# Side-chain preferences of an antibody Fv designed against ribosomal protein L14e

The target was the 50S ribosomal protein L14e of a Candidatus Bathyarchaeota archaeon, or possibly one domain of it. The site was a surface of strands and loops on which hydrophobic side chains lay among polar and charged ones.

Target sequence: MPRDVLRPGRICMITRGRDRGKKCVIVGVVDDSHVLVTGPKELNGVKRGRKNIIHLMPLDETVKIRVNSRDETVLAAIEKSGLKQFMTELVRIEKPR

Starting Fv: VH: QVQLQQSGAEVKKPGESLKISCEASGYTFTNFFIGWVRQMPGKGLEWMGIIDPGDSATRYSPPFQGQVTITADRSITTAYLEWSSLKASDTAMYYCARIKFHDGMLTLDPWGQGTLVTVSS VL: DIQMTQSPDSLAVSLGERATINCESSQTLRFDRSGRNYLAWYQQKPGQPPKLLISWGSTRASGVPDRFSGSGSGTSFTLTISSLQAEDVAVYYCQQTFFFSVTFGQGTRLEIK

Modelled complex:
Amino acid sequence: MPRDVLRPGRICMITRGRDRGKKCVIVGVVDDSHVLVTGPKELNGVKRGRKNIIHLMPLDETVKIRVNSRDETVLAAIEKSGLKQFMTELVRIEKPR
Amino acid sequence: QVQLQQSGAEVKKPGESLKISCEASGYTFTNFFIGWVRQMPGKGLEWMGIIDPGDSATRYSPPFQGQVTITADRSITTAYLEWSSLKASDTAMYYCARIKFHDGMLTLDPWGQGTLVTVSS
Amino acid sequence: DIQMTQSPDSLAVSLGERATINCESSQTLRFDRSGRNYLAWYQQKPGQPPKLLISWGSTRASGVPDRFSGSGSGTSFTLTISSLQAEDVAVYYCQQTFFFSVTFGQGTRLEIK
């Protein structure tokens, strides 16, 4: 179970699929291998949904939110933390993991 | 007791397909990831990739992306490593391992006994 | 990508003597929030699969004799065998991971002098 790193408020890079290279915020832990994430969609196109943790790379950045915060609350937390532009920037370093 | 039993040694020709197996026992199969490691003759350990047997999600190390396919069959608690077209450079020992993943730390414990794959003309 | 470099590539040590194997990472394996080192050590005896020895930089796996110890922090780590036994002839690998980015060192071959 992800405990200290993969918890609500952690910002991650998505490493696979349509959203590869985009960032998301963990909003909840679903089970030992799955978390609930959001971009939110309104900010960077990443829809709220389940992700297997093997498709995520945690980043240093966090925001302060409660478990299962709505996308509007997450967006507000991102703006308060000064991370709005950061969340919209793609990671183009060609090191997918 | 936790065990990973791999299929037997293979001798193949270039261009042939191959699917080797890793049968898990002694634990709940879907509670742990399975990883694969290559060791070419006389060389070190190379991380190949990982599967979550619970939903078949996979992640490959970049050199192996598109080169092999990792799958699992929950009904017989078995993971697989598959090549559609073997090359001579695929000659190696292949290990499966149960993944202990805790707080972002990934360790391999236990390992299967290995499957030697020899690919020669 | 984090590179892992072991030294020496091989060494020979007399029975009962101390063996020291080093592992260097290209960036720190210590994450500020956790304070722990994301490093493991494996032993591969001739003709056998690898076996986990050490996790978290210094925690011995179950059944590993206490003559094996891991130390170090950040980018520099050491595996020490305090009194070499004949059965310790093996290749030793360090391994880093942060999440699913996994890298092994190239290995260090330990022989009896």

Residues are numbered sequentially along each chain, not by an antibody convention. All structures were predicted, and every effect on binding was a computational judgement of the modelled interface rather than a measurement. Each step mutated the parent sequence, meaning the best design so far, and a mutation was carried forward only where stated.

## 1. Heavy A57W

Heavy A57, in CDR-H2, lay against target N52 and I54 and was replaced by tryptophan. Computed binding went down sharply, and the variant could not be placed on the target with confidence. The indole ring was probably too large for the space that the alanine methyl group occupied.

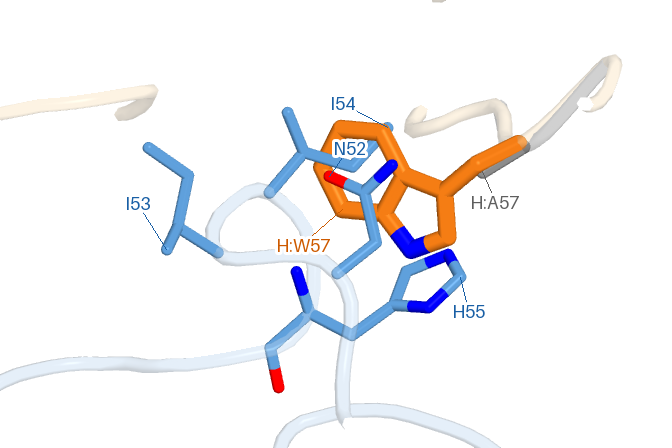
Heavy A57W is laid onto the parent's pose, with the old side chain in gray, the new one in orange, and target N52, I53, I54 and H55 in blue. Dashes in these pictures mark polar contacts in a single prediction; the text goes by what most predictions agree on, which may be fewer bonds.

## 2. Heavy D52N

The CDR-H2 aspartate that hydrogen-bonded to target S33 and N52 was changed to its neutral amide. This lowered computed binding. Asparagine kept the bond to S33 but not to N52. Heavy F33 lost its packing against target S33 and I54, as did heavy A57 against target N52, although heavy I50 met target I54. The carboxylate, which accepts hydrogen bonds at both oxygens, seemed to hold this region in register.

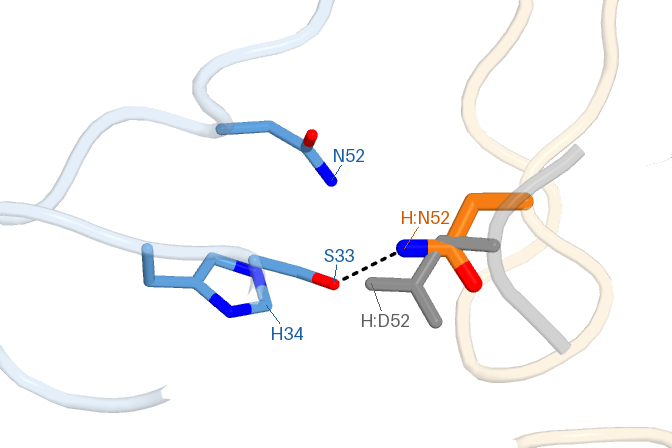
Heavy D52N is shown with target S33, H34 and N52.

## 3. Heavy D52H

Histidine was tried in place of the same aspartate, the partner of target S33 and N52, and computed binding went down. The ring bonded to S33 and rested against it, but the link to N52 was absent. Heavy I50 gained contact with target I54 while heavy A57 lost it, and heavy T58 gave up hydrogen bonds to target R16 and H55. Both replacements suggested that bridging target S33 and N52 mattered.

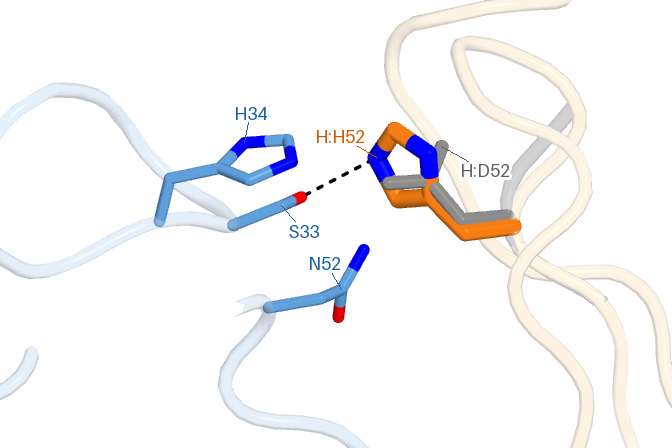
Heavy D52H is shown beside target S33, H34 and N52.

## 4. Light F98K

Light F98, a CDR-L3 residue packed against target M57 and P58, became lysine. Computed binding stayed about level. The lysine only grazed M57, but light F31 now lay against target R10, P58 and L59, which may have compensated for the missing ring.

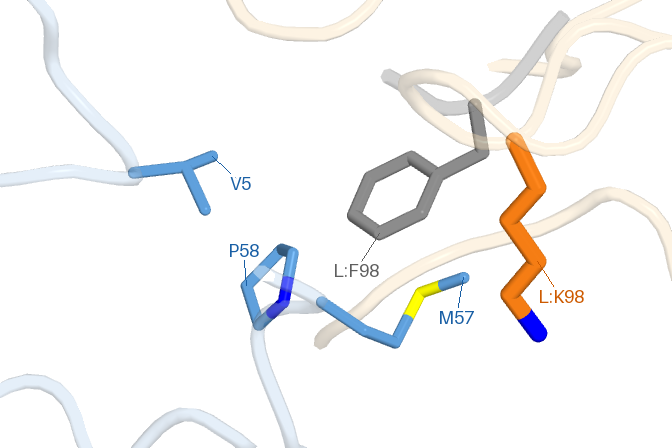
Light F98K appears with target V5, M57 and P58.

## 5. Heavy D103K

In CDR-H3, heavy D103 placed a negative charge near that of target D4. Reversing the charge with lysine left computed binding essentially unchanged. The new side chain brushed target M1 and P2 without forming a salt bridge to D4, so the apparent repulsion may have cost little.

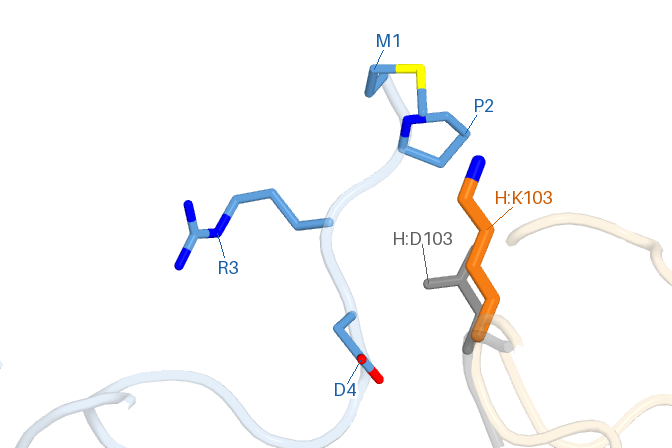
Heavy D103K is drawn with target M1, P2, R3 and D4.

## 6. Heavy T58Q

Heavy T58, in CDR-H2, hydrogen-bonded through its backbone to target R16 and H55, and through its side chain to R16. With glutamine in its place, computed binding held steady. Only the backbone bond to H55 remained, which implied that the bonds to R16 contributed little.

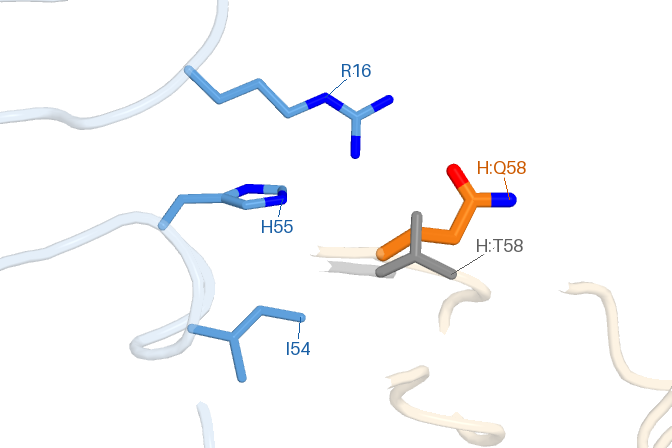
Heavy T58Q is shown with target R16, I54 and H55.

## 7. Light D32L

Light D32, in CDR-L1, had no consistent contact with the target and was mutated to leucine. Computed binding went up, and the mutation entered the parent sequence. The leucine packed against target V5, P58, L59 and D60, extending the patch already met by light F98 and F99. A nonpolar side chain probably suited this largely hydrophobic surface better than a carboxylate, which is costly to bury and would have approached the like charge of target D60.

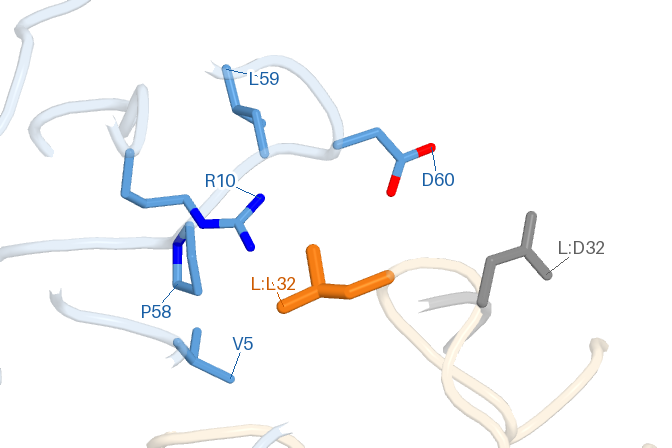
Light D32L is shown with target V5, R10, P58, L59 and D60, the old binder being laid onto the new pose.

## 8. Light F100E

Glutamate replaced light F100, whose ring projected from CDR-L3 onto target I53 and I54. A large fall in computed binding followed, and no reliable pose was obtained. The likely cause was the exchange of a hydrophobic cover for a charge that the isoleucine side chains could not satisfy.

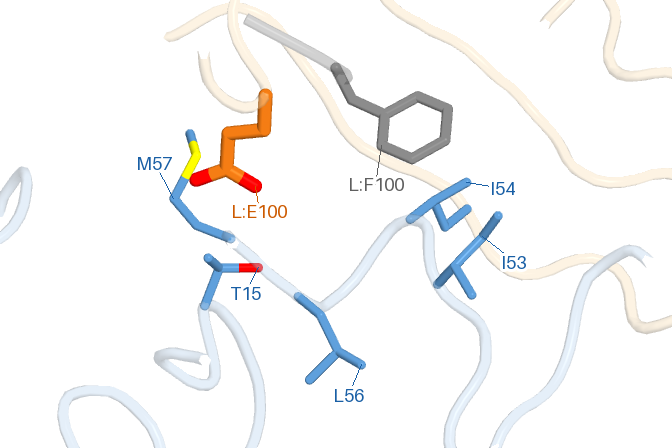
Light F100E is laid onto the parent's pose beside target T15, I53, I54, L56 and M57.

## 9. Light V102I

Light V102, a CDR-L3 residue without a stable target contact, was enlarged to isoleucine. There was no appreciable change in computed binding. The isoleucine also made no lasting contact, as might be expected of a conservative mutation outside the interface.

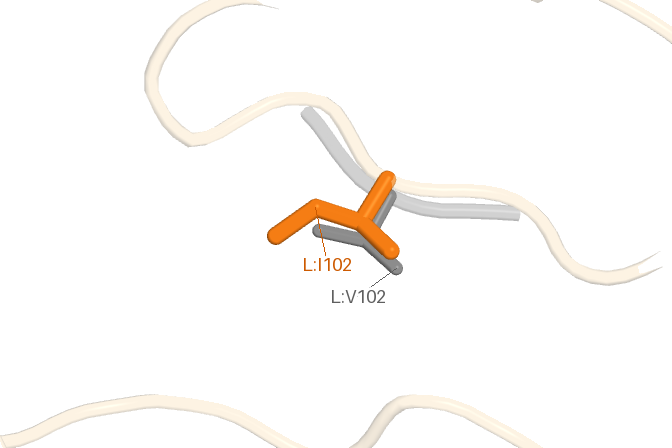
Light V102I is shown with no target residue near enough to draw.

## 10. Heavy F29S

Heavy F29, in CDR-H1, made no persistent contact with the target and was changed to serine. The mutation raised computed binding and joined light D32L in the parent sequence. Serine had no steady contact either, so the contacts did not explain the gain. An effect on the shape of the loop carrying heavy F33 was conceivable but unproven.

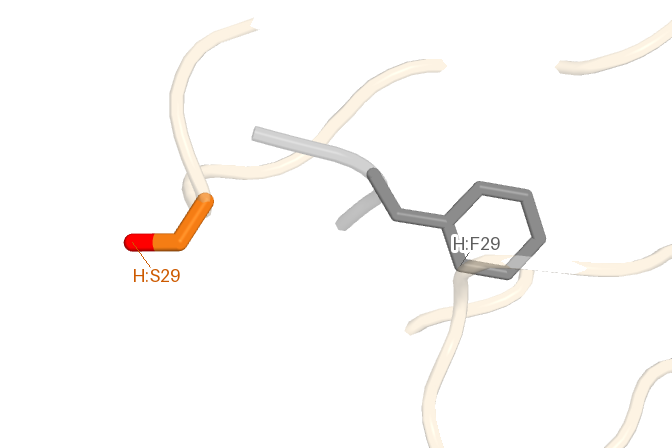
Heavy F29S is shown with the old binder laid onto the new pose and no target residue close enough to draw.

## 11. Heavy T58Y

In the current parent sequence, heavy T58 made only its backbone hydrogen bond to target H55. When it became tyrosine, computed binding went down. The backbone bond survived, and the tyrosine both packed against target R16 and hydrogen-bonded to it. These contacts did not account for the loss, but they agreed with step 6 in suggesting that engaging R16 offered little.

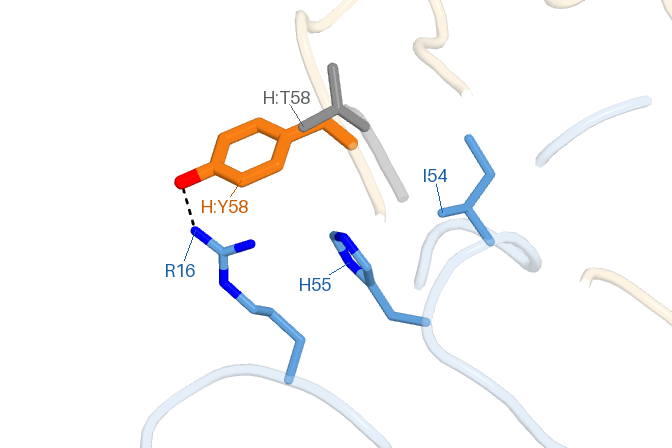
Heavy T58Y appears with target R16, I54 and H55.

## 12. Heavy D103L

Heavy D103, still close to the like charge of target D4, was replaced by leucine. Computed binding dropped. The leucine lay against D4, where it may have shielded the carboxylate from water without supplying a polar partner. Given that lysine had been tolerated in an earlier parent, polarity seemed more important here than the sign of the charge.

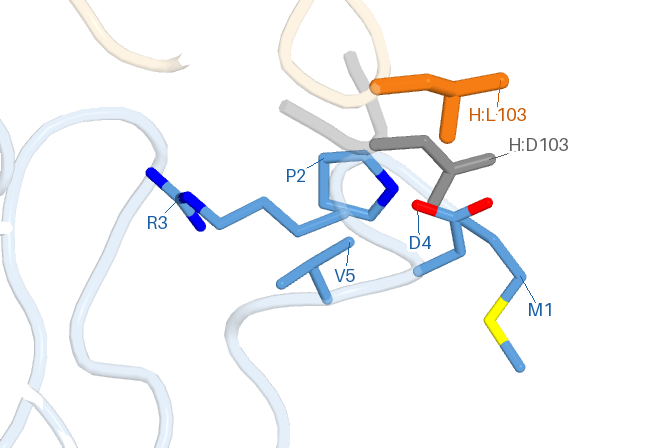
Heavy D103L is drawn with target M1, P2, R3, D4 and V5.

## 13. Light Y38L

Light Y38, in CDR-L1, made only glancing contact with target V5. Substituting leucine sent computed binding down. The leucine had no steady target contact, light L32 and F98 both lost their packing on target P58, and heavy A57 parted from target I54, while light F31 gained contact with P58. The tyrosine may therefore have served mainly to position its neighbours.

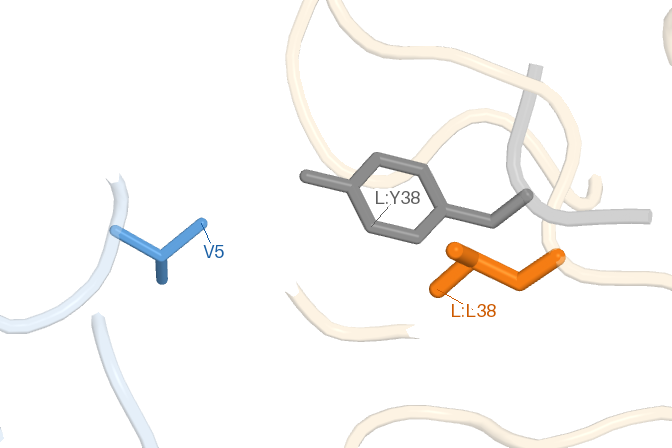
Light Y38L is shown beside target V5.

## 14. Heavy D55S

Heavy D55, which hydrogen-bonded from CDR-H2 to target H34 and N52, was shortened to serine. Computed binding declined. The bond to N52 persisted but that to H34 did not, probably because a short, neutral hydroxyl group could not span both partners as the carboxylate had.

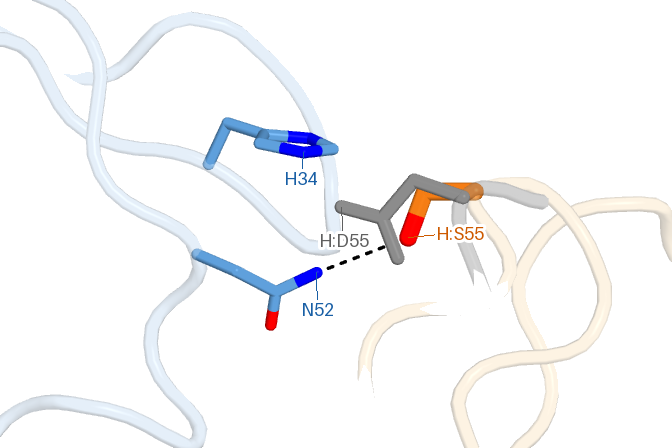
Heavy D55S is shown with target H34 and N52.

## 15. Heavy D55Y

Tyrosine was then substituted for the same aspartate, bonded in the parent to target H34 and N52. Computed binding went down steeply. The ring packed against target S33 and H34, and a hydrogen bond formed to target D31, but the original bonds were gone. Read with the serine result, this suggested that the aspartate's particular polar fit was worth more than added contact area.

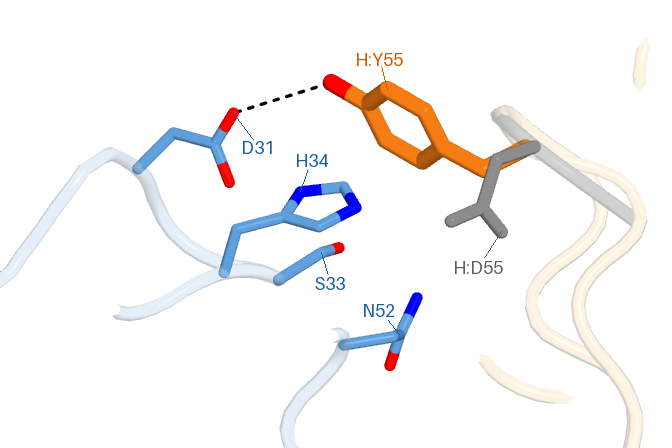
Heavy D55Y appears with target D31, S33, H34 and N52.

## 16. Heavy F33G

Heavy F33, in CDR-H1, rested on target S33, I53 and I54, and mutation to glycine removed its side chain. Computed binding fell far below that of the parent sequence, and the prediction gave no trustworthy arrangement of the complex. The ring probably supplied central hydrophobic packing, although glycine might also have loosened the backbone.

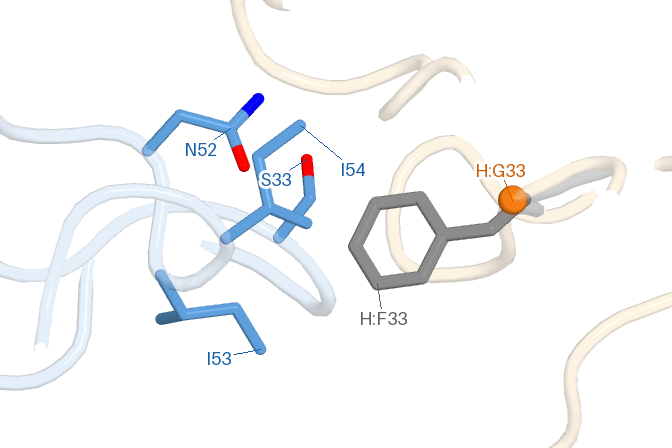
Heavy F33G is laid onto the parent's pose with target S33, N52, I53 and I54.

## 17. Heavy A57L

Leucine replaced heavy A57, the small residue lying against target N52 and I54. The result was a large decrease in computed binding. Leucine contacted target N52 and H55 but not I54, and heavy D103 now pressed against target D4. As with tryptophan, excess bulk probably prevented CDR-H2 from seating closely.

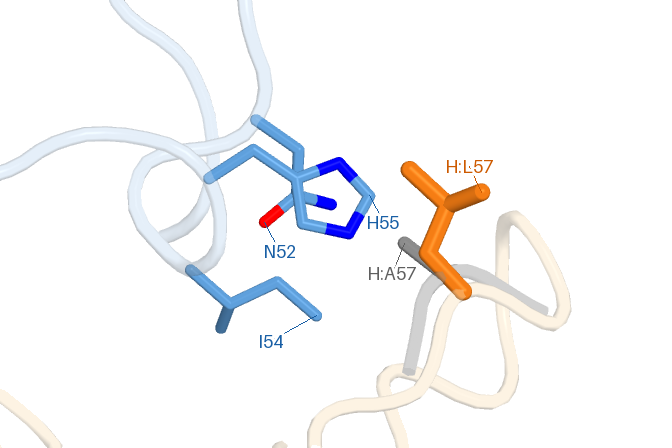
Heavy A57L is drawn with target N52, I54 and H55.

## The resulting design and the preferences of the target

The best design combined light D32L/heavy F29S. Its computed binding was higher than that of the starting Fv, and its interface was predicted with moderate confidence.

Final Fv: VH: QVQLQQSGAEVKKPGESLKISCEASGYTSTNFFIGWVRQMPGKGLEWMGIIDPGDSATRYSPPFQGQVTITADRSITTAYLEWSSLKASDTAMYYCARIKFHDGMLTLDPWGQGTLVTVSS VL: DIQMTQSPDSLAVSLGERATINCESSQTLRFLRSGRNYLAWYQQKPGQPPKLLISWGSTRASGVPDRFSGSGSGTSFTLTISSLQAEDVAVYYCQQTFFFSVTFGQGTRLEIK

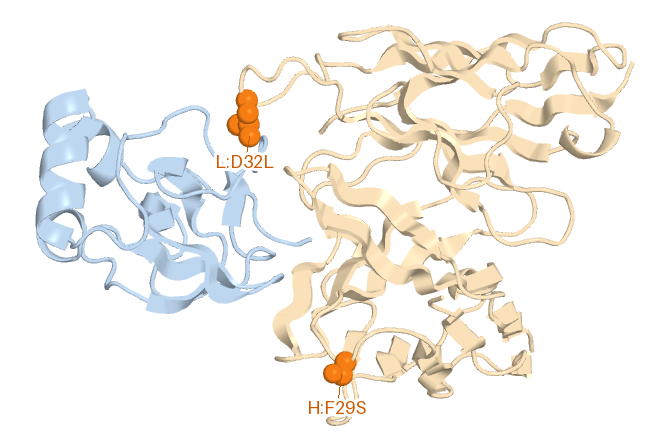
The whole final complex is shown with the target in pale blue, the binder in pale orange and the side chains that differ from the start as orange spheres.

The predictions favored hydrophobic cover for target I53 and I54. The aromatic rings of heavy F33 and light F100 provided it, and replacing them with glycine and glutamate, respectively, was very costly. Heavy I50, R59 and F101 also packed there but were not varied. Around target V5 and P58, where light F99 also lay, leucine was preferred to aspartate at light 32. Tyrosine was preferred to leucine at light 38, apparently as a support, whereas light 98 tolerated lysine.

At the polar patch of target S33, H34 and N52, the predictions favored aspartates at heavy 52 and 55, with a residue as small as alanine at heavy 57. Heavy 58 accepted threonine or glutamine, and heavy 103 accepted either charge. Serine was favored at heavy 29 for reasons the contacts did not reveal. The changes predicted to be best avoided were removing the rings over target I53 and I54, adding bulk at heavy 57, replacing the CDR-H2 aspartates, and introducing tyrosine at heavy 58 or leucine beside target D4.